The target is a DUF7167 domain-containing protein from unclassified Markadamsvirinae.

Target sequence: MKKMFVIVSNGFAYADRAVDLDITEKEFKALPTKEQEERVRDAAAEYMDIWVETDGPTVLVYVSLGLVGCDQCTETDYTPAQWEKLYPEEREEHIIEKAWDCVDYFEVAAINEAALKNEHRGIH

Starting antibody Fv, numbered sequentially along each chain: VH: EVQLVESGGGLVQPGGSLRLSCAASGFNFRYFSMSWVRQAPGKGLEWVSLIDVDSETNYADSVKGRFIISRDNSKNTLYLQMNSLRAEDTAVYYCARNRPNGRMDVWGQGTTVTVSS VL: DIQLTQSPSFLSASVGDRVTITCRASQGIRDGLAWYQQKPGKAPKLLIYGASSLQSGVPSRFSGSGSGTEFKLTISSLQPEDFATYYCQQGYDDDALTFGQGTRLEIK

Predicted starting complex, target first:
Amino acid sequence: MKKMFVIVSNGFAYADRAVDLDITEKEFKALPTKEQEERVRDAAAEYMDIWVETDGPTVLVYVSLGLVGCDQCTETDYTPAQWEKLYPEEREEHIIEKAWDCVDYFEVAAINEAALKNEHRGIH
Amino acid sequence: EVQLVESGGGLVQPGGSLRLSCAASGFNFRYFSMSWVRQAPGKGLEWVSLIDVDSETNYADSVKGRFIISRDNSKNTLYLQMNSLRAEDTAVYYCARNRPNGRMDVWGQGTTVTVSS
Amino acid sequence: DIQLTQSPSFLSASVGDRVTITCRASQGIRDGLAWYQQKPGKAPKLLIYGASSLQSGVPSRFSGSGSGTEFKLTISSLQPEDFATYYCQQGYDDDALTFGQGTRLEIK
């Protein structure tokens, strides 16, 4: 009986995460599609640590999946001065957009996490 | 870039055999079910076969017993062995990546099989 | 096997029109329906899955609705590039995936 997992990658080799959805493949397939999507997205987000750095010429968004030295970053279109002029809600929207741009995630079925790691060597 | 590329199509006589290949790149092939879908000239789409991550297989009744789907995860390649070919097997054959809810989110460009005397 | 029947088989419409294509399943399939677009000489392209979820990169003028046995694909404002054949496909029975017979959309 296979269980459902989500693989999350920020592009660094060997820094992928496997997130247990705590549900069998059969149970997952029986959920409405929108609930499937929500669970997968929420699982991917669980291990994303996101922050912003404003000390350079452009504002950067960083994403970590918990492995030291494997922090992905993406430039926003804003200088720090322009960033300060945005409403807080606008900043949050840009942060979320940039963070998800540097992450790939997808659902997989496997017997357990150990089987996943044996088949996918990029999981830490 | 996620990509599927079919090969192995051609002209074959009725009763003959042909083996199709589908090379996958840009994603972790072993985690996905894969399908073959065919389309006869001027006709609609017909699902042919599926192989899941455990290499369990399913076939459309029209090809059962004649076609064999297989996969080699070490080569990121999907295969379709077609035996006892008939004129009605003439089609463009697409490989496609399945998701758990059965949708086919990535398709190759197809390879043409013509079964004719 | 679950039979899918599309209507109409052919449709001709003008740029800017609202177009609806219907798919009926021979038994209940919950939300297990996908819609594909296929242009001549090209592979099919996934538009909608789970009856109403829009695939990434698909224009928002495409939408899907329905559940159980009746499903609809709607194009809210038809564009010239929407000339294509459209297929529904059920993935509810993953032992035997099936497609509808197709709907050819011609632009006047």
């Amino acid at each position: 009986m296979k269980k459902m997992f989500v693989i999350v990658s920020n592009g660094f080799a060997y820094a992928d995460r496997a997130v247990d959805l705590d549900i069998t493949e059969k149970e997952f397939k029986a959920l409405p599609t929108k609930e499937q999507e929500e669970r997968v997205r929420d699982a991917a987000a669980e291990y994303m640590d996101i922050w912003v750095e404003t000390d350079g010429p452009t504002v950067l968004v960083y994403v970590s999946l918990g492995l030291v030295g494997c922090d992905q970053c993406t430039e926003t279109d804003y200088t720090p001065a322009q960033w300060e002029k945005l409403y807080p809600e606008e900043r949050e929207e840009h942060i979320i957009e940039k963070a998800w741009d540097c992450v790939d995630y997808f659902e997989v079925a496997a017997i357990n996490e150990a089987a996943l790691k044996n088949e996918h060597r990029g999981i830490h | 870039e996620v990509q599927l590329v079919e090969s192995g199509g051609g002209l074959v006589q009725p009763g003959g055999s042909l083996r199709l290949s589908c090379a996958a790149s840009g994603f972790n092939f072993r985690y996905f079910s894969m399908s073959w879908v065919r389309q006869a000239p001027g006709k609609g789409l017909e699902w042919v076969s599926l192989i899941d991550v455990d290499s369990e297989t399913n076939y459309a009744d029209s090809v059962k017993g004649r076609f064999i789907i297989s996969r080699d995860n070490s080569k990121n390649t999907l295969y379709l062995q077609m035996n006892s070919l008939r004129a009605e097997d003439t089609a463009v054959y697409y490989c496609a990546r399945n998701r758990p809810n059965g949708r086919m989110d990535v398709w190759g460009q197809g390879t043409t099989v013509t079964v004719s005397s | 096997d679950i039979q899918l029947t599309q209507s109409p088989s052919f449709l001709s419409a003008s740029v800017g029109d609202r177009v609806t294509i219907t798919c009926r399943a021979s038994q209940g399939i919950r939300d297990g329906l996908a819609w594909y677009q296929q242009k001549p000489g090209k592979a099919p392209k996934l538009l909608i899955y789970g009856a109403s979820s829009l695939q990434s990169g698909v224009p928002s003028r495409f939408s899907g609705s329905g559940s159980g046995t009746e499903f609809k694909l709607t194009i809210s404002s038809l564009q010239p590039e929407d000339f294509a054949t459209y297929y529904c496909q059920q993935g509810y029975d993953d032992d035997a995936l099936t497609f509808g017979q197709g709907t050819r959309l011609e632009i006047k």

All structures and outcomes described here come from computation, and none has been measured.

The first variant changes light-chain G to S at position 50 and D to N at position 94. G50 grazes target T33, and D94 forms a salt bridge with target K29. Against the starting design, our baseline, the predicted effect is strongly negative. No reliable binding pose emerges. Neutralizing the salt bridge may contribute, as may adding a side chain beside T33.

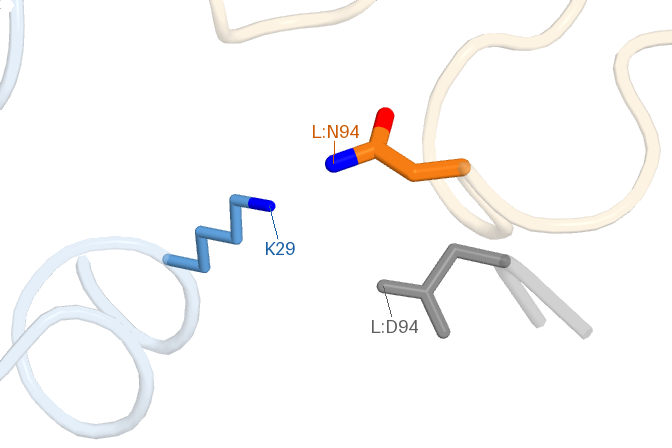
Light-chain D to N at position 94 near target K29, with the old side chain gray, the new one orange and the target blue. These views use one predicted model apiece and draw its polar contacts as dashes; some don't hold up in repeat predictions, and the text doesn't count them.

Next come heavy-chain Y to R at position 31 and P to R at position 100. Y31 rests against target F106, L116 and H120, and P100 against target E107. Predicted affinity decreases sharply, and the model cannot place the antibody with confidence. A charged arginine plausibly suits the largely hydrophobic patch around F106 poorly.

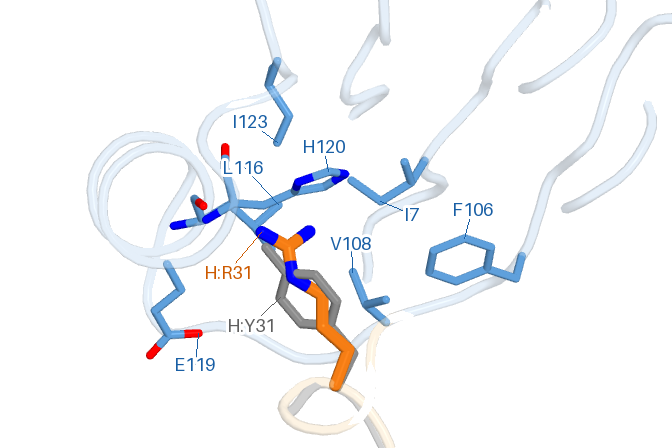
Heavy-chain Y to R at position 31, overlaid on the earlier pose, near target F106, L116 and H120.

Another variant combines heavy-chain F to D at position 32 with light-chain D to W at position 31 and Y to V at position 49. F32 touches target F106, D31 hydrogen-bonds to target T33, and Y49 lies against target T33 and E37, hydrogen-bonding to the latter. The calculation strongly disfavors it and yields no dependable pose. Aromatic packing and hydrogen bonding are altered together, so the cause is unresolved.

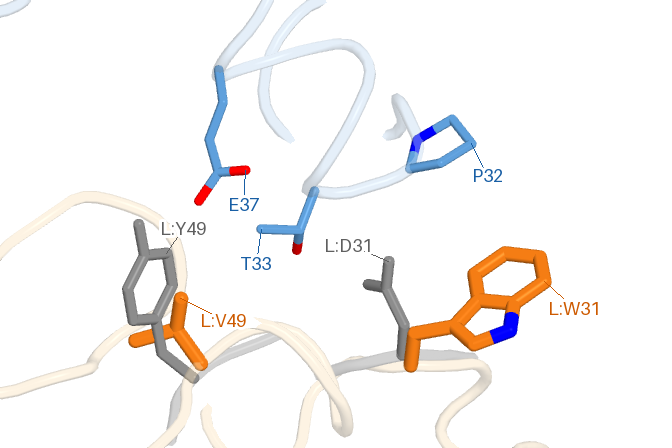
Light-chain D to W at position 31 and Y to V at position 49, overlaid on the earlier pose, near target P32, T33 and E37.

Heavy-chain R to T at position 30 is paired with light-chain S to M at position 53. R30 only brushes target H120, as S53 does target T33, K34 and E37. Predicted affinity increases, and this becomes the baseline. T30 makes no lasting contact, but M53 settles against target K34 and E37, and heavy-chain R103 gains a salt bridge to E37. Methionine may reach surface that serine cannot, though neither change is tested alone.

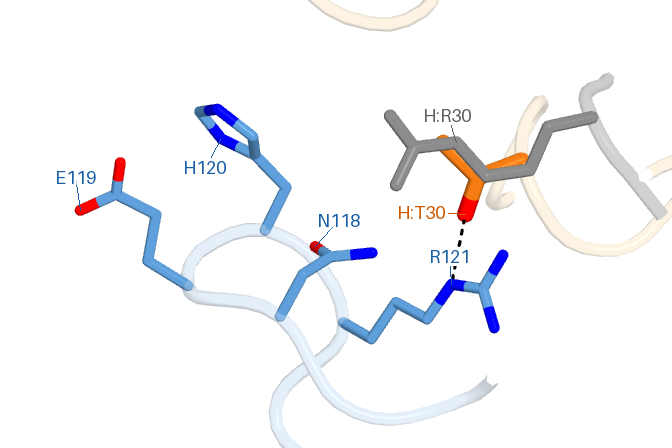
Heavy-chain R to T at position 30, near target E119, H120 and R121.

The next changes are heavy-chain F to H at position 32, light-chain Y to V at position 49 and light-chain D to R at position 94. F32 contacts target F106, Y49 contacts target T33 and E37, and D94 pairs with target K29 while sitting near the like-charged E25. This is a far poorer predicted binder, with no trustworthy pose. Arginine could complement E25 but would face the positive K29, and the other changes may weaken packing.

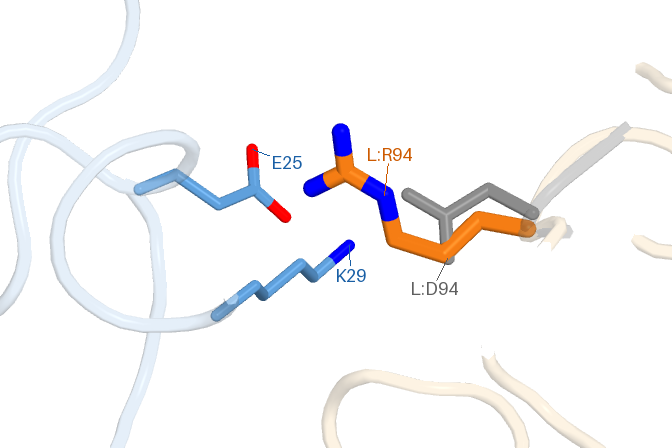
Light-chain D to R at position 94, overlaid on the earlier pose, near target E25 and K29.

Now take heavy-chain Y to N at position 31 and N to V at position 101. In this baseline, Y31 nestles against target I7, F106 and I123, while N101 skims target T33 and Q36. The pair is expected to reduce affinity greatly, and the pose is uncertain. Small, polar asparagine probably cannot cover the hydrophobic patch as tyrosine does.

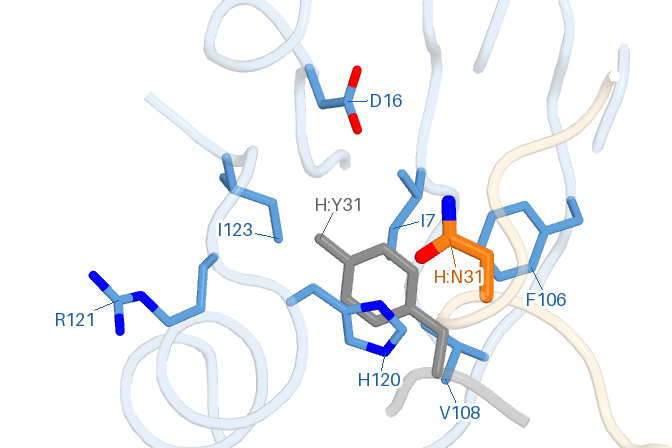
Heavy-chain Y to N at position 31, near target I7, F106 and I123.

A further variant has heavy-chain Y to I at position 31, heavy-chain R to F at position 99 and light-chain D to W at position 94. Besides Y31's packing, these positions supply salt bridges from R99 to target E107 and from D94 to target K29. The predicted effect is severely negative, with no convincing pose. Uncharged aromatic rings cannot make those bridges, which may explain the drop.

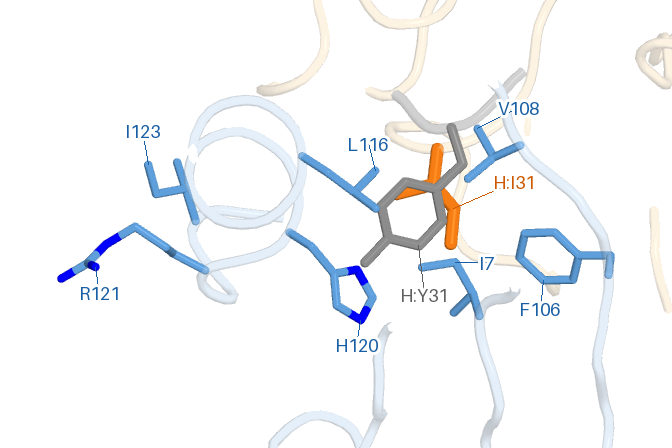
Heavy-chain Y to I at position 31, near target I7, F106 and I123.

Consider heavy-chain P to F at position 100 with light-chain D to N at position 31. P100 touches target M4 and E107 and hydrogen-bonds through its backbone to target K29. D31 hydrogen-bonds to target T33, including its backbone. Predicted affinity is essentially unchanged, so the baseline stays. F100 extends its packing to target E25, F28 and K29, and N31 keeps some bonding to T33. However, heavy-chain R99 and R103 lose their salt bridges, perhaps offsetting the added packing.

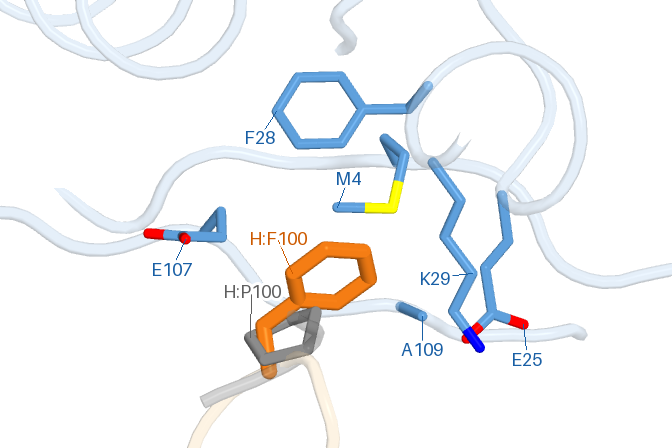
Heavy-chain P to F at position 100, near target M4, E25, F28, K29 and E107.

Heavy-chain T to W at position 30 comes with light-chain R to D at position 30 and D to S at position 31. T30 has no stable partner, R30 leans on target A30, and D31 bonds to target T33. The calculation disfavors this combination. W30 reaches target H120 and G122, but both new light-chain residues make only glancing contact, and heavy-chain R103 loses its salt bridge. These losses seem to outweigh the gains.

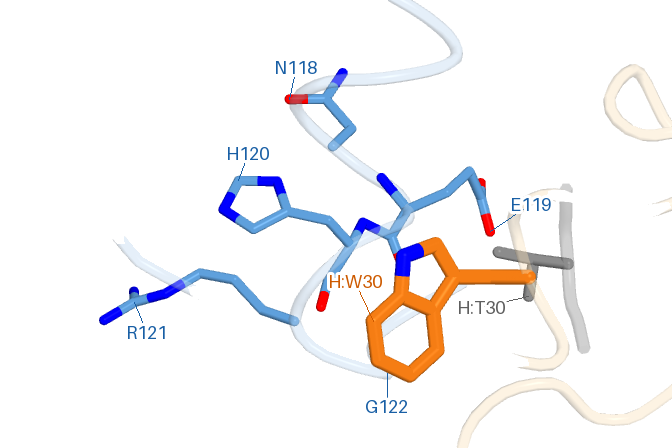
Heavy-chain T to W at position 30, near target H120, R121 and G122.

The following variant makes heavy-chain T to D at position 30, which lacks a steady partner, and light-chain Y to T at position 49, which engages target T33 and E37. Predicted affinity decreases steeply. D30 lands near the similarly negative target E119, while T49 scarcely reaches T33 and loses E37. Repulsion and a shortened side chain may both contribute.

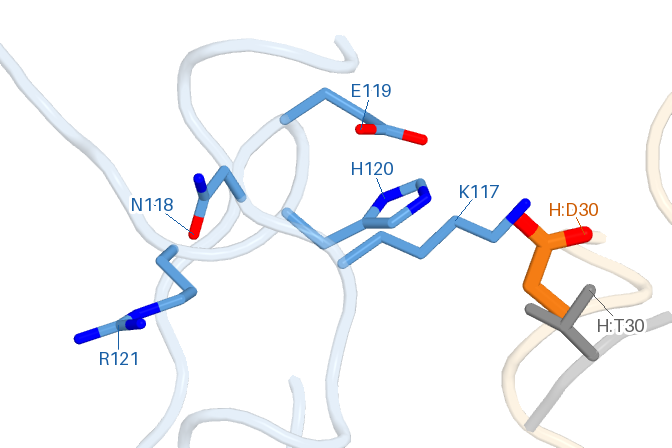
Heavy-chain T to D at position 30, near target N118, E119 and H120.

Next are heavy-chain Y to V at position 31 and D to Y at position 54. Y31 covers target I7, F106 and I123, and D54 forms a salt bridge with target K2. The result is a poorer predicted binder. V31 touches target F106 and H120 but misses I7 and I123. Y54 gains packing and hydrogen bonds to the target backbone at A109 and I111, apparently too little to repay the lost bridge and aromatic ring.

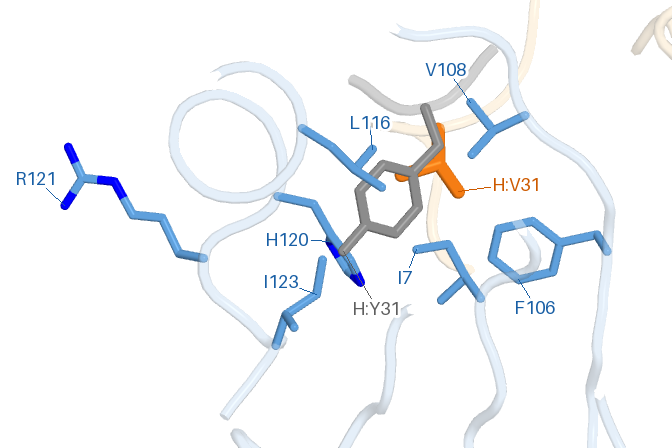
Heavy-chain Y to V at position 31, near target I7, F106, H120 and I123.

Heavy-chain Y to V at position 31 is also tried with heavy-chain T to E at position 30 and light-chain Y to H at position 49. Y31 lies on the target's F106 patch, T30 is unengaged, and Y49 meets target T33 and E37. This is heavily disfavored by the calculation, and no credible pose appears. Shrinking both tyrosines may cost packing, and glutamate could repel target E119.

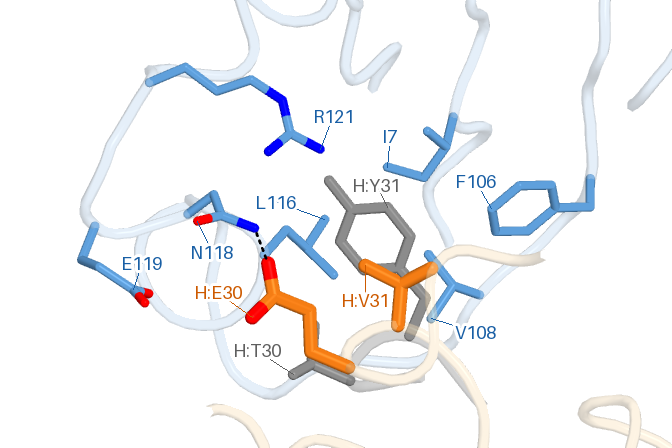
Heavy-chain Y to V at position 31 and T to E at position 30, near target I7, F106 and E119.

Now come heavy-chain D to R at position 52 and P to V at position 100. D52 forms a salt bridge with target K2, and P100 contacts target M4, K29 and E107. The predicted effect is positive, and both changes enter the baseline. R52 hardly meets K2, but V100 packs against target M4, F28, K29 and E107 and hydrogen-bonds to E107 through its backbone. Unlike proline, valine has a backbone NH to donate, which may help offset the lost bridge.

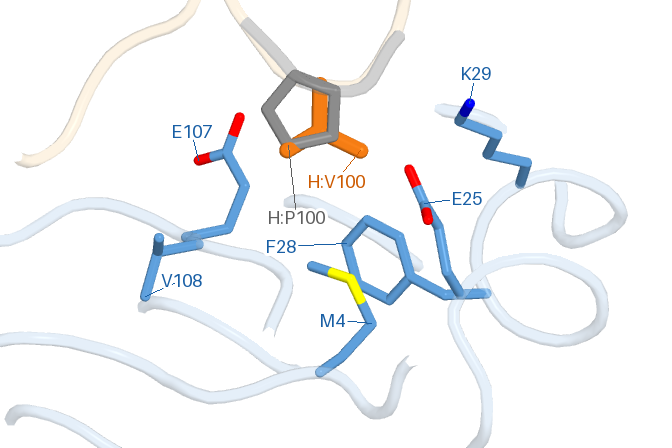
Heavy-chain P to V at position 100, near target M4, F28, K29 and E107.

Heavy-chain R to D at position 52 reverses one of those changes, alongside light-chain R to N at position 30 and Y to L at position 92. R52 grazes target K2, R30 rests on target A30, and Y92 has no consistent contact. The set is expected to enhance affinity and becomes the baseline. D52 regains its salt bridge, L92's backbone hydrogen-bonds to target K29, and N30 lightly touches K29 and A30. Heavy-chain T30 and Y31 also shift away from target H120, gaining R121 and D16 respectively. Restored charge pairing plausibly helps, though the credit cannot be divided.

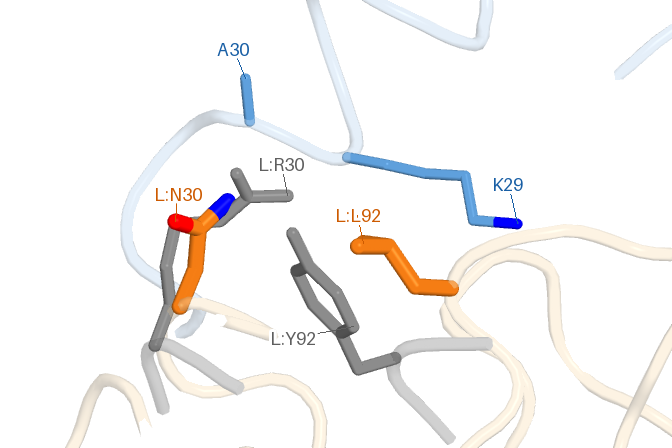
Light-chain R to N at position 30 and Y to L at position 92, near target K29 and A30.

Another pairing is heavy-chain D to I at position 54 and N to Q at position 101. D54 bridges to target K2, packs against A110 and I111, and hydrogen-bonds to the I111 backbone. N101 brushes target T33 and Q36. Predicted affinity decreases. I54 adds packing on target A115 and E119, and Q101 hydrogen-bonds to T33, but D54's polar bonds vanish, as do heavy-chain T30 and Y31 contacts with target R121. As with tyrosine at 54, extra packing seems a poor trade for charge.

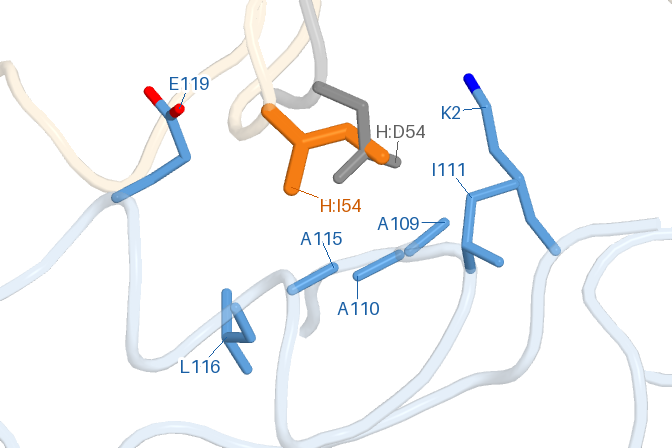
Heavy-chain D to I at position 54, near target K2, A110, I111 and A115.

Heavy-chain R to N at position 99 is combined with light-chain Y to T at position 49. R99 pairs with target E107, and Y49 engages target T33 and E37. The predicted effect is negative. Neither replacement holds a contact, probably because both are too short, and heavy-chain V100 loses its hydrogen bond to E107.

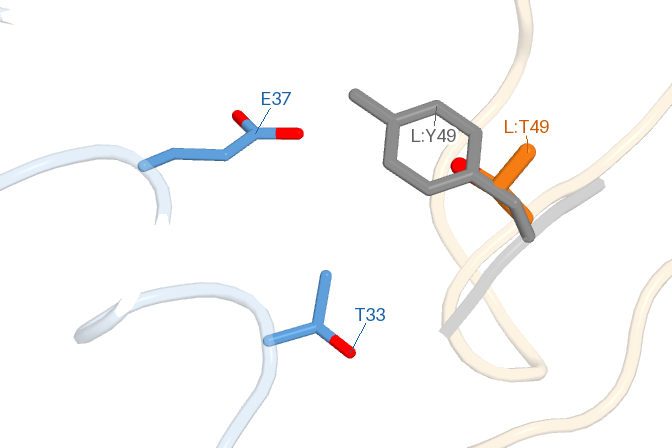
Light-chain Y to T at position 49, near target T33 and E37.

The best design, a far better predicted binder than the start, carries heavy-chain R to T at position 30 and P to V at position 100, plus light-chain R to N at position 30, S to M at position 53 and Y to L at position 92.

Final sequence: VH: EVQLVESGGGLVQPGGSLRLSCAASGFNFTYFSMSWVRQAPGKGLEWVSLIDVDSETNYADSVKGRFIISRDNSKNTLYLQMNSLRAEDTAVYYCARNRVNGRMDVWGQGTTVTVSS VL: DIQLTQSPSFLSASVGDRVTITCRASQGINDGLAWYQQKPGKAPKLLIYGASMLQSGVPSRFSGSGSGTEFKLTISSLQPEDFATYYCQQGLDDDALTFGQGTRLEIK

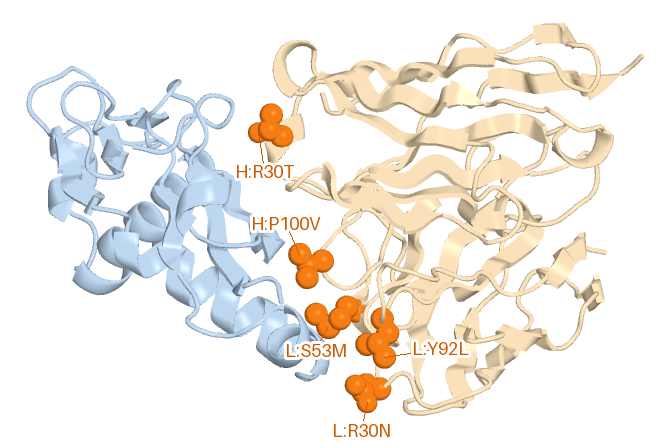
The final complex, with the target pale blue, the antibody pale orange and the changed side chains as orange spheres.

For this target, the predictions favor aromatic packing framed by complementary charges, although every variant combines changes and individual preferences remain inferences. On the heavy chain, they favor Y31 and F32 against the target's F106 patch, compact hydrophobic V100 against target M4 and F28, acidic residues at 52, 54 and 56 around target K2, and arginines at 99 and 103 facing target E107 and E37. On the light chain, they favor D31 bonding to target T33, Y49 and M53 against target T33 and E37, and D94 with the backbones of G91 and L92 holding target K29. They argue against replacing heavy-chain Y31 or light-chain Y49, placing an acid at heavy-chain position 30, and giving up the charges at heavy-chain 54 and 99 or light-chain 94.